A glutamate sits at the head of the target's last helix, just after a proline, with a lysine-bearing strand before it and an alanine-rich surface beyond. The target is an ASCH domain-containing protein from Paracoccaceae, and its partner here is a 92-residue minibinder.

Target sequence: MMVAYSFQRQFIEPIQMGIRDPFADGAKLQTIRAHRKRHARAGEMLQLYCGMRTKNCMKIVPDQECEDVFNIRFEVAKSAIKDIYIGLSEPCFELPKINEFAQADGFADADAMRDFWLASHGEGLFEGVLIKWFPEEHVAARTARALAA

Starting binder sequence: QDKLSKEEMEELKSAFKQIRKLDPNVKFKLQKFIEEGYKFVVLTFNLEGQQFFLVKFDGRPYWLLYFFKDGELERKMFSSEEVREGKLNILE

This is the structural model for those sequences.
């Protein structure tokens, strides 16, 4: 089973970086989407395009296996992206670390992520899904590197 | 709310016993993490001057071992069955 997602041009390099070096800052290993009838499930293949349904449609990388899909919600404010809740668990006010999350989503830092979301969606509550093709092992490896330092 | 299952706690005890057979004076640090939607624990310890990070993701049937070799991060994977059966061969 395959599910296709379209990305803006700015995410081409971050997504390609995710293939070359999934541990690099700014490697894009996930996408956040509004709720719809059908999203990928764990184990299904993701087709990652830029310009889908246009003349300039480009497959950004070879198809990626979907690792996990979580419900996500957060508040977009001029000051910050706030109150990120991932999964069905109880809300965690400071989970995840916002800059590391932004980098996994293909942004330089949390401020860049905020600016993108302000421009595209404006202020307010966003609810949707977080779709990951980053193997959980890379989260573990990143954590091990941090603990060693 | 989200705690290791009884079986996962027995796996952790088995890992402790196995590592202590290698070095009876080993010291462990157990830390809990929630990153990018994943819940996991990391057991940090040193053997023969080498630092190791043994990782268990909540609900997964495997453990991941990380260590540095010649400046590079290495990884070994062990099934939960291997850990329970005393086959956590860290130094091999």
């Amino acid at each position: 089973m395959m599910v296709a997602y379209s990305f803006q041009r700015q995410f081409i390099e971050p997504i390609q970086m995710g293939i070359r070096d999934p541990f690099a800052d700014g490697a894009k290993l996930q996408t956040i989407r509004a709720h719809r009838k059908r999203h990928a499930r764990a184990g299904e293949m993701l087709q990652l395009y830029c310009g889908m349904r246009t003349k300039n449609c480009m497959k950004i990388v070879p198809d990626q296996e979907c690792e996990d899909v979580f419900n996500i919600r957060f508040e977009v404010a001029k000051s910050a992206i706030k109150d990120i809740y991932i999964g069905l668990s109880e809300p965690c006010f400071e989970l995840p670390k916002i800059n590391e999350f932004a980098q996994a989503d293909g942004f330089a830092d949390a401020d860049a992520m905020r600016d993108f979301w302000l421009a595209s969606h404006g202020e307010g509550l966003f609810e949707g899904v977080l779709i990951k093709w980053f193997p959980e092992e890379h989260v573990a490896a990143r954590t091990a590197r941090a603990l060693a330092a | 709310q989200d705690k290791l299952s009884k079986e996962e706690m027995e796996e952790l005890k088995s890992a402790f016993k196995q590592i202590r057979k290698l070095d009876p004076n080993v010291k462990f640090k157990l830390q809990k993490f929630i990153e990018e939607g994943y819940k996991f624990v990391v057991l940090t310890f040193n053997l023969e001057g080498q630092q190791f990070f043994l990782v268990k993701f909540d609900g997964r049937p495997y453990w991941l071992l990380y260590f540095f070799k010649d400046g590079e991060l290495e990884r070994k994977m062990f099934s939960s069955e291997e850990v329970r059966e005393g086959k956590l061969n860290i130094l091999e």

All the structures and effects that follow are model predictions, and none has been checked at the bench. Each design is made from the working design, the best so far, and judged against it. Swaps are always in the binder.

The first design is E36→N + Y38→V + F40→Y, in the binder's second strand and the loop leading into it. The starting binder cannot be placed reliably on the target, so the old residues have no contacts we can assign. The swaps are expected to make little difference and are not kept. Removing a charge and trimming an aromatic ring leaves the placement uncertain.

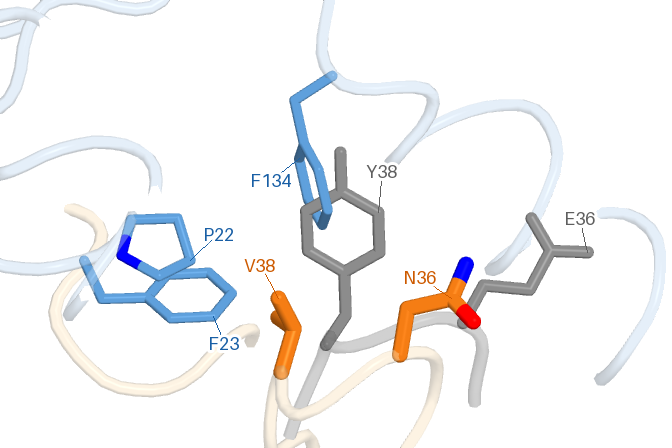
Y38→V and E36→N near target P22, F23 and F134, with old side chains in gray, new ones in orange and target residues in blue. In every panel, a dashed line is a polar contact in that particular model; the text counts only contacts that most of the models share.

Q31→W + F33→Y + R60→G + Y66→R enlarges two side chains on the first strand, strips a loop of its arginine and puts another on the fourth strand, again at positions without known partners. Together these are expected to hurt. There is still no dependable complex from which to read a cause.

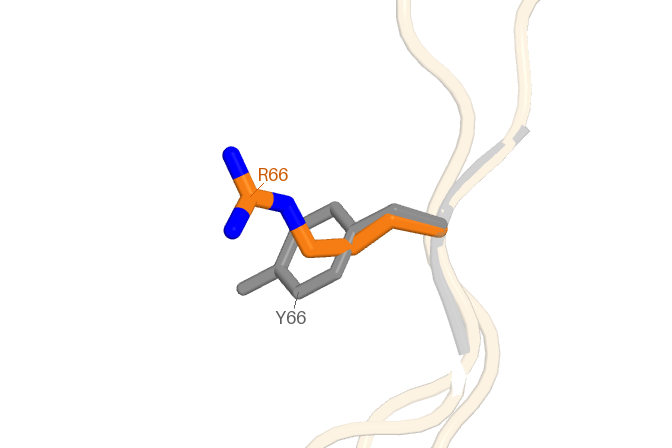
Y66→R, with no target residue near enough to draw.

Next, F33→L + E35→Q + F68→L trades two strand phenylalanines for smaller hydrophobes and neutralizes a glutamate. No real change is expected. The binder remains without a settled orientation, and the starting sequence stays as the working design.

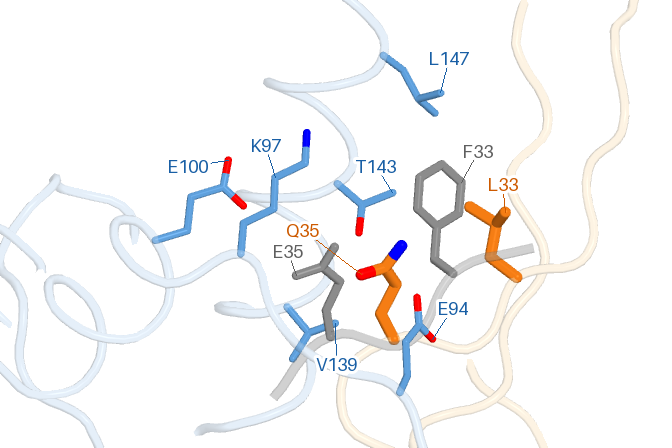
E35→Q and F33→L with target E94, K97, E100, V139, T143 and L147.

E36→L + F57→K makes one loop position greasy and another charged. The pair is expected to hurt, although with neither version docked convincingly, contacts cannot tell us why.

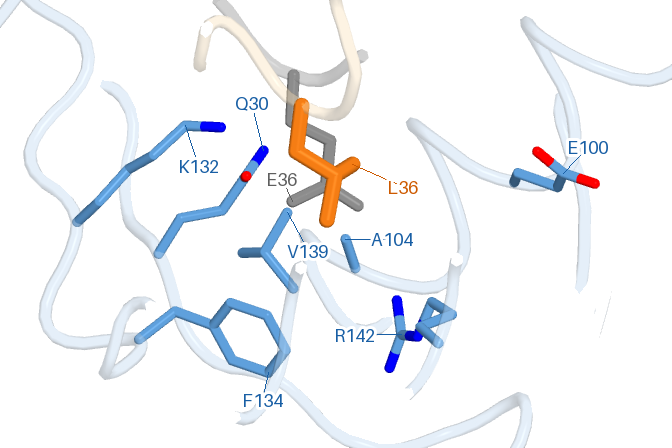
E36→L among target residues including K132, F134, V139 and R142.

I34→V + K39→M + D58→N shortens a first-strand side chain and removes a charge from both the second strand and a loop. None of the old residues has an assignable partner. This combination is expected to help, and it becomes the working design. The binder now has a definite position on the target, yet none of the new side chains makes a persistent contact. Shedding two charges may make this surface easier to bury, but the contacts do not explain the gain, and no swap can be credited alone.

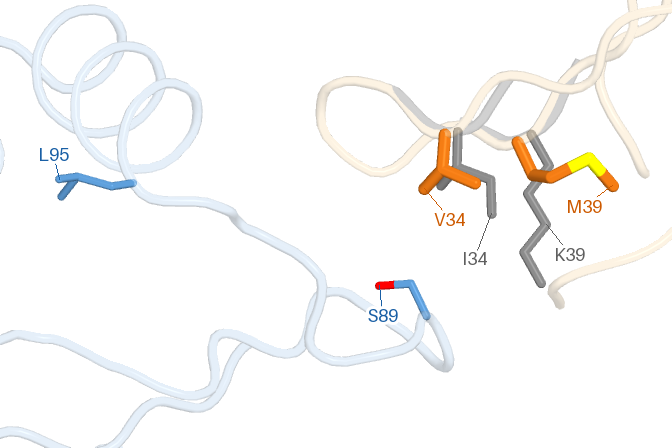
I34→V and K39→M beside target S89 and L95.

E36→G + F53→W + R60→Y + L64→I changes four residues in that interface. Binder E36 forms salt bridges with target K132 and R142, makes a backbone hydrogen bond to K132 and rests on V139. Binder F53 covers target A144, L147 and A148, while binder R60 pairs with target D68 and E136, and binder L64 lies against target E137. The set is expected to hurt badly. The docking becomes unreliable, plausibly because tyrosine cannot replace the positive charge between two acids and tryptophan is too bulky for a close fit on the helix.

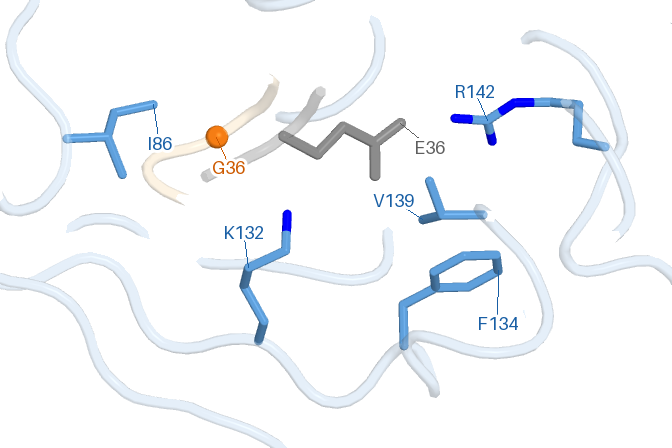
E36→G overlaid near target I86, K132, F134, V139 and R142.

In E35→N + R60→S, two charged residues become small and polar. Binder E35 has been paired with target K97, and binder R60 with target D68 and E136. We should expect this to hurt. The model no longer settles on a placement, and the loss of ion pairs at either or both positions is a reasonable explanation.

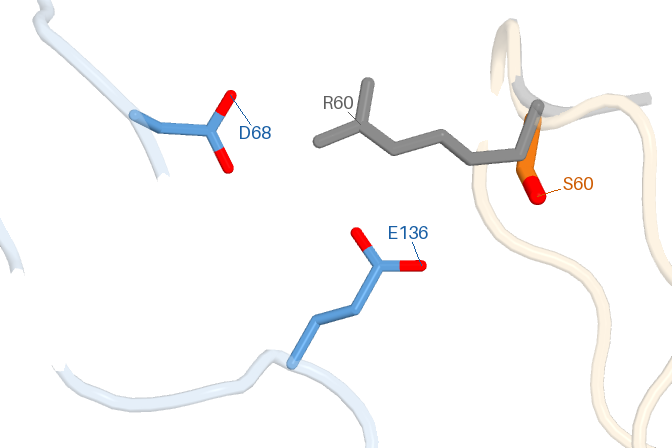
R60→S overlaid beside target D68 and E136.

E36→Q + F57→G neutralizes the glutamate that bridges target K132 and R142 and deletes a ring lying on target E136 and A140. This is also expected to hurt, and no trustworthy contacts remain. Glycine would uncover the start of the target helix and loosen the binder's loop, though its effect cannot be separated from the glutamine's.

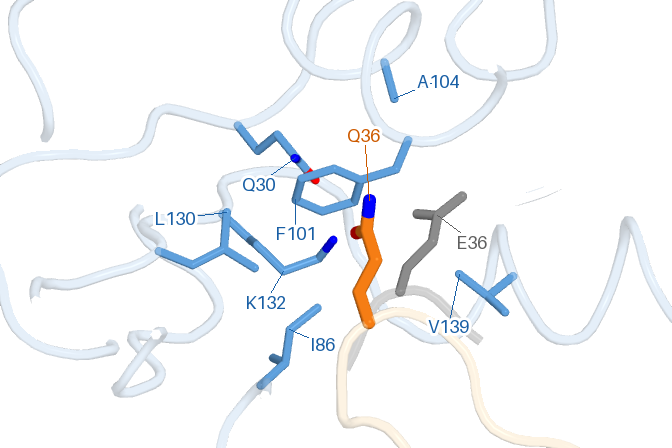
E36→Q overlaid among target residues including Q30, I86, K132 and V139.

F33→Y + F57→Y + Y66→D + F68→E alters a row of aromatics along the target helix. Binder F33 meets target T143 and L147, and binder F57 meets E136 and A140. Binder Y66 lies over target A140, A141 and A144 and hydrogen bonds to the backbone of E137, while binder F68 rests on target R145 and A148. These swaps are expected to hurt severely, and the complex loses its definition. The two carboxylates are the likeliest culprits, since an alanine-rich surface offers little to repay the cost of stripping water from a charge.

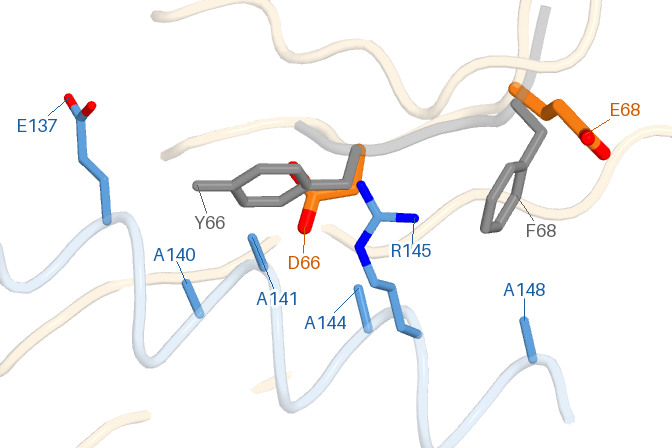
Y66→D and F68→E overlaid along target E137, A140, A141, A144, R145 and A148.

R60→K + F68→M keeps a positive charge facing target D68 and E136 and a hydrophobe facing target R145 and A148. The pair is expected to hurt, leaving the binder's position in doubt. Flexible methionine may be a poor substitute for a flat ring, but this design does not isolate either swap.

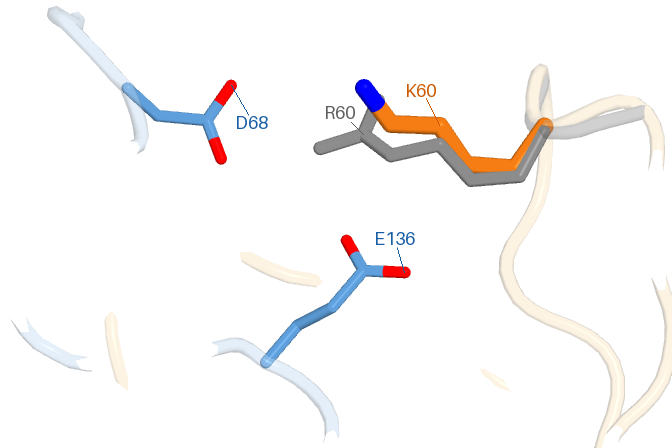
R60→K overlaid next to target D68 and E136.

With G37→Y + Y62→D, a loop glycine that only grazes target F70 and I86 gains a ring, and a tyrosine hydrogen bonded to target E136 becomes an acid. The expectation is that this hurts. No firm placement emerges. Aspartate would probably repel target E136, and the loop may need the backbone freedom that glycine gives it.

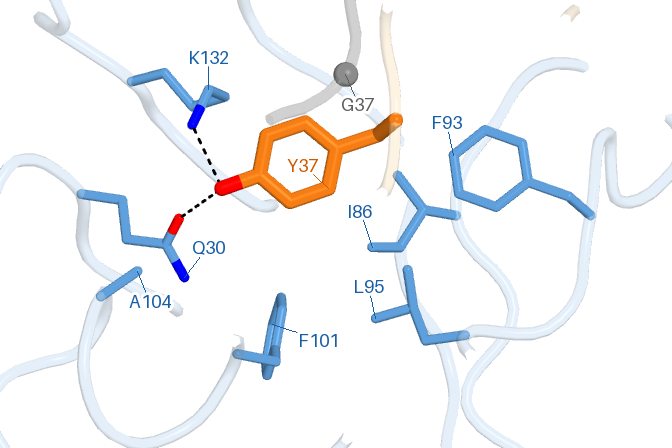
G37→Y amid target residues including I86, F93, L95, F101 and K132.

E36→K + R60→Y reverses the charge facing target K132 and R142 and removes the one facing target D68 and E136. It too is expected to hurt, with no reliable docking. Lysine would bring like charges together, while tyrosine again leaves the two target acids without their positive partner. Either could account for the result.

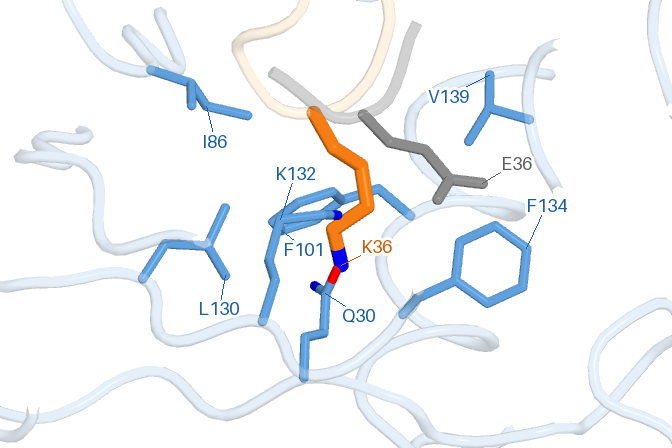
E36→K overlaid among target residues including Q30, K132, F134 and V139.

F33→K + V42→I involves two strand residues that both touch target L147, with the phenylalanine also reaching target T143. The swaps are expected to hurt, and the interface can no longer be read with confidence. A charge in this hydrophobic contact seems more disruptive than isoleucine's extra carbon, though both could contribute.

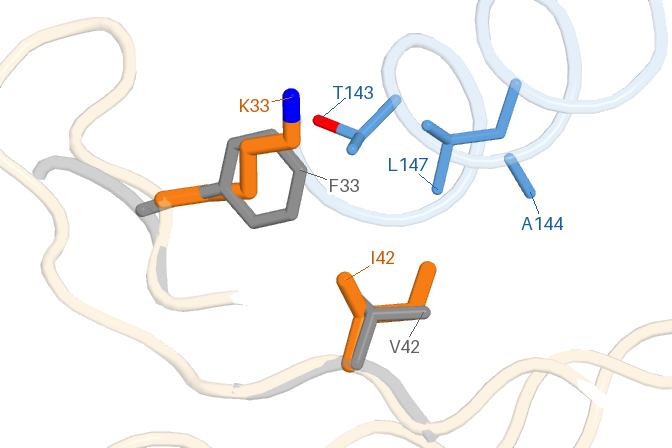
F33→K and V42→I overlaid near target T143, A144 and L147.

In Q1→N + E35→R + G37→N, the old glutamine just brushes target L88, the glutamate pairs with target K97, and the glycine skims target F70 and I86. This design is expected to hurt, and its placement is uncertain. Arginine could be repelled by target K97, and asparagine may crowd the loop.

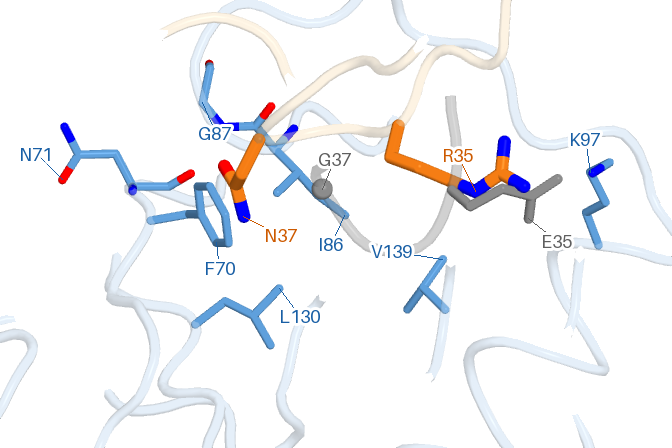
E35→R and G37→N overlaid among target residues including F70, I86, K97 and V139.

K3→F + Q18→M + E36→A + R60→K combines two positions lacking stable target contacts with two familiar ones: binder E36, paired with target K132 and R142, and binder R60, paired with target D68 and E136. The combination is expected to help greatly, and all four swaps enter the working design.

Binder K60 keeps both salt bridges, while F3 and M18 find no lasting partner. Binder A36 gives up the glutamate's ion pairs and only lightly touches target F23, L29, Q30, A104, K132, F134 and V139. The binder also shifts. Its V34 now leans on target K97, its G37 makes a backbone hydrogen bond to target K132, and its Y38 leaves target F70 and gains a hydrogen bond to the backbone of target F134. Alanine may let the loop settle in a way that longer side chains or floppy glycine would not, although the credit belongs to the whole set. The presence of lysine here also suggests that F68→M was the liability in the earlier pairing.

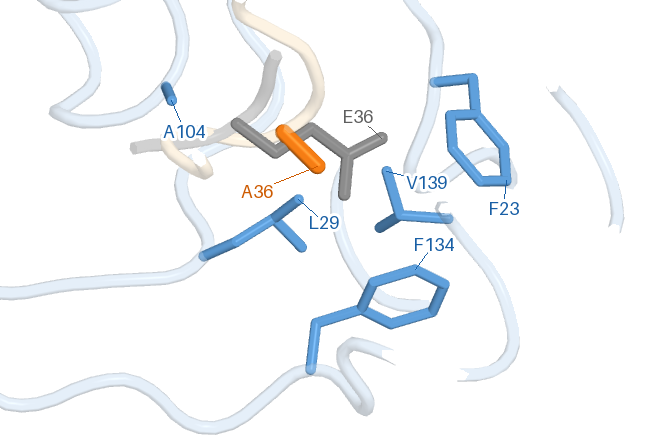
E36→A overlaid near target F23, L29, A104, F134 and V139.

Q31→N + E35→K + F40→R starts from this new arrangement. Binder Q31 makes glancing contact with target L147, as does binder E35 with target V139, R142 and T143, while binder F40 sits against V139 and T143. The swaps are expected to hurt and are dropped. Binder N31 still grazes target L147, K35 gains a salt bridge to target D25, and R40 stays on target V139 and hydrogen bonds to T143. Binder F57 reaches V139 as well. These additions apparently fail to compensate, perhaps because partly burying arginine in place of phenylalanine costs too much.

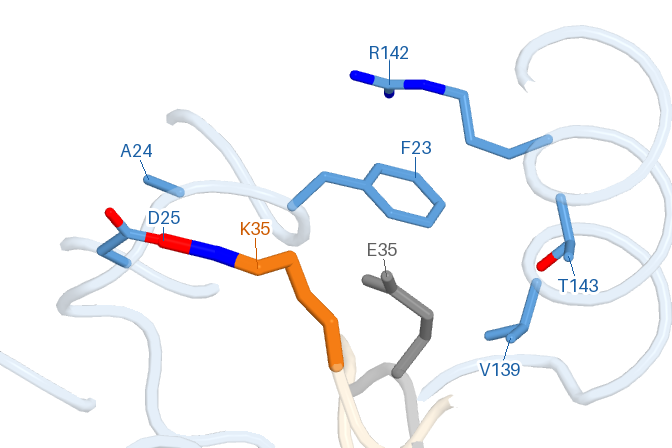
E35→K with target F23, A24, D25, V139, R142 and T143.

F3→V + Y38→F shrinks a residue with no consistent partner and removes the hydroxyl from a tyrosine that lies against target K132, E136 and V139 and bonds to the backbone of F134. This is expected to hurt a great deal. Binder F38 retains the packing and also touches target E67 and F134, and binder K60 adds a salt bridge to target E67, but the hydrogen bond is gone. Its loss is the most plausible cause, since a covered backbone group needs a polar partner. A contribution from F3→V cannot be excluded.

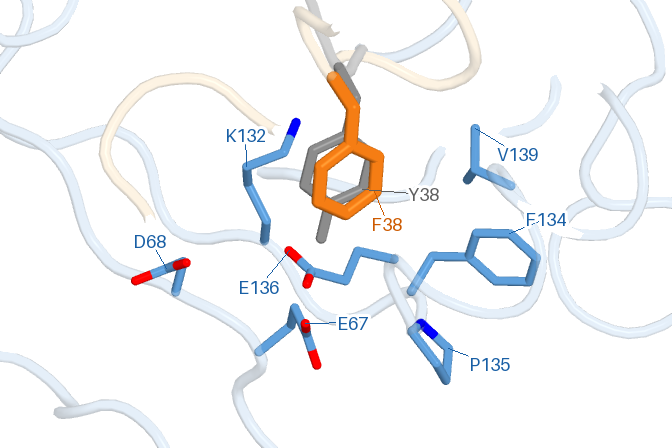
Y38→F surrounded by target E67, D68, K132, F134, P135, E136 and V139.

F16→M + K29→E replaces a ring in the binder's first helix and reverses a charge on its first strand. Neither old residue is in regular contact with the target. The pair is expected to help substantially and is carried forward. The new residues have no regular contacts either, and the one gain is that binder Y38 touches target F70 again. That hardly explains so large an effect, which may arise indirectly through the binder's own packing or charge.

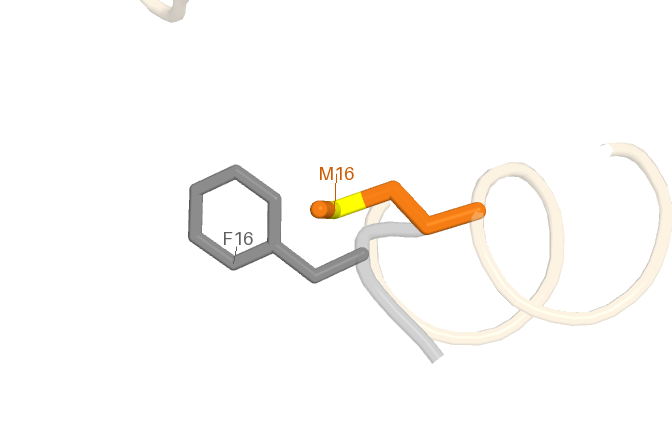
F16→M, with no target residue within drawing distance.

This last design is the best overall, predicted to be far better than the start and to have a confidently modelled interface. It carries K3→F + F16→M + Q18→M + K29→E + I34→V + E36→A + K39→M + D58→N + R60→K.

Final binder sequence: QDFLSKEEMEELKSAMKMIRKLDPNVKFELQKFVEAGYMFVVLTFNLEGQQFFLVKFNGKPYWLLYFFKDGELERKMFSSEEVREGKLNILE

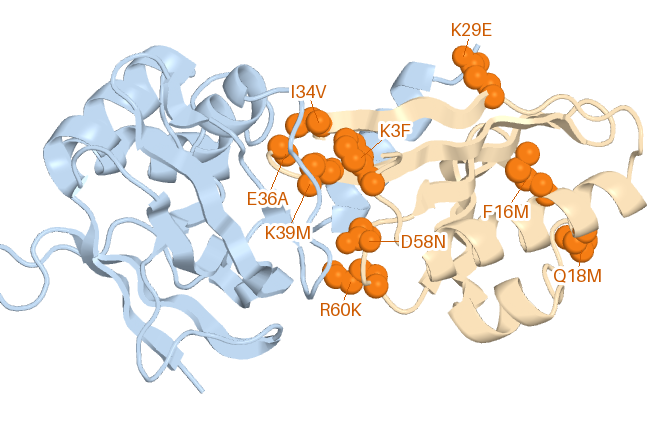
The whole final complex, with the target in pale blue, the binder in pale orange and side chains that differ from the start as orange spheres.

What the predictions favor against this target is a hydrophobic, largely aromatic sheet laid along its last helix. Binder F33, F40, V42, F53, V55, F57, Y66, F68 and L73 cover the target from E136 to A148, where small alanines let rings approach closely. Polar groups border that surface: a positive side chain at binder position 60 meets target D68 and E136, binder Y62 hydrogen bonds to target E136, and binder R75 and E35 pair with target E137 and R142, respectively.

Beside the helix, the models prefer a compact binder loop of A36 and G37 followed by Y38, giving hydrogen bonds to target K132 and the backbone of F134. In the final complex, uncharged binder residues F3, V34, M39 and N58 also cover the neighboring target patch of I86, F93, L95, P96 and K97, though their separate contributions are unknown. The predictions argue against putting charges in place of the helix-facing rings, removing the positive charge at binder position 60, enlarging G37 or taking the hydroxyl from Y38, even when the design picks up another salt bridge in exchange.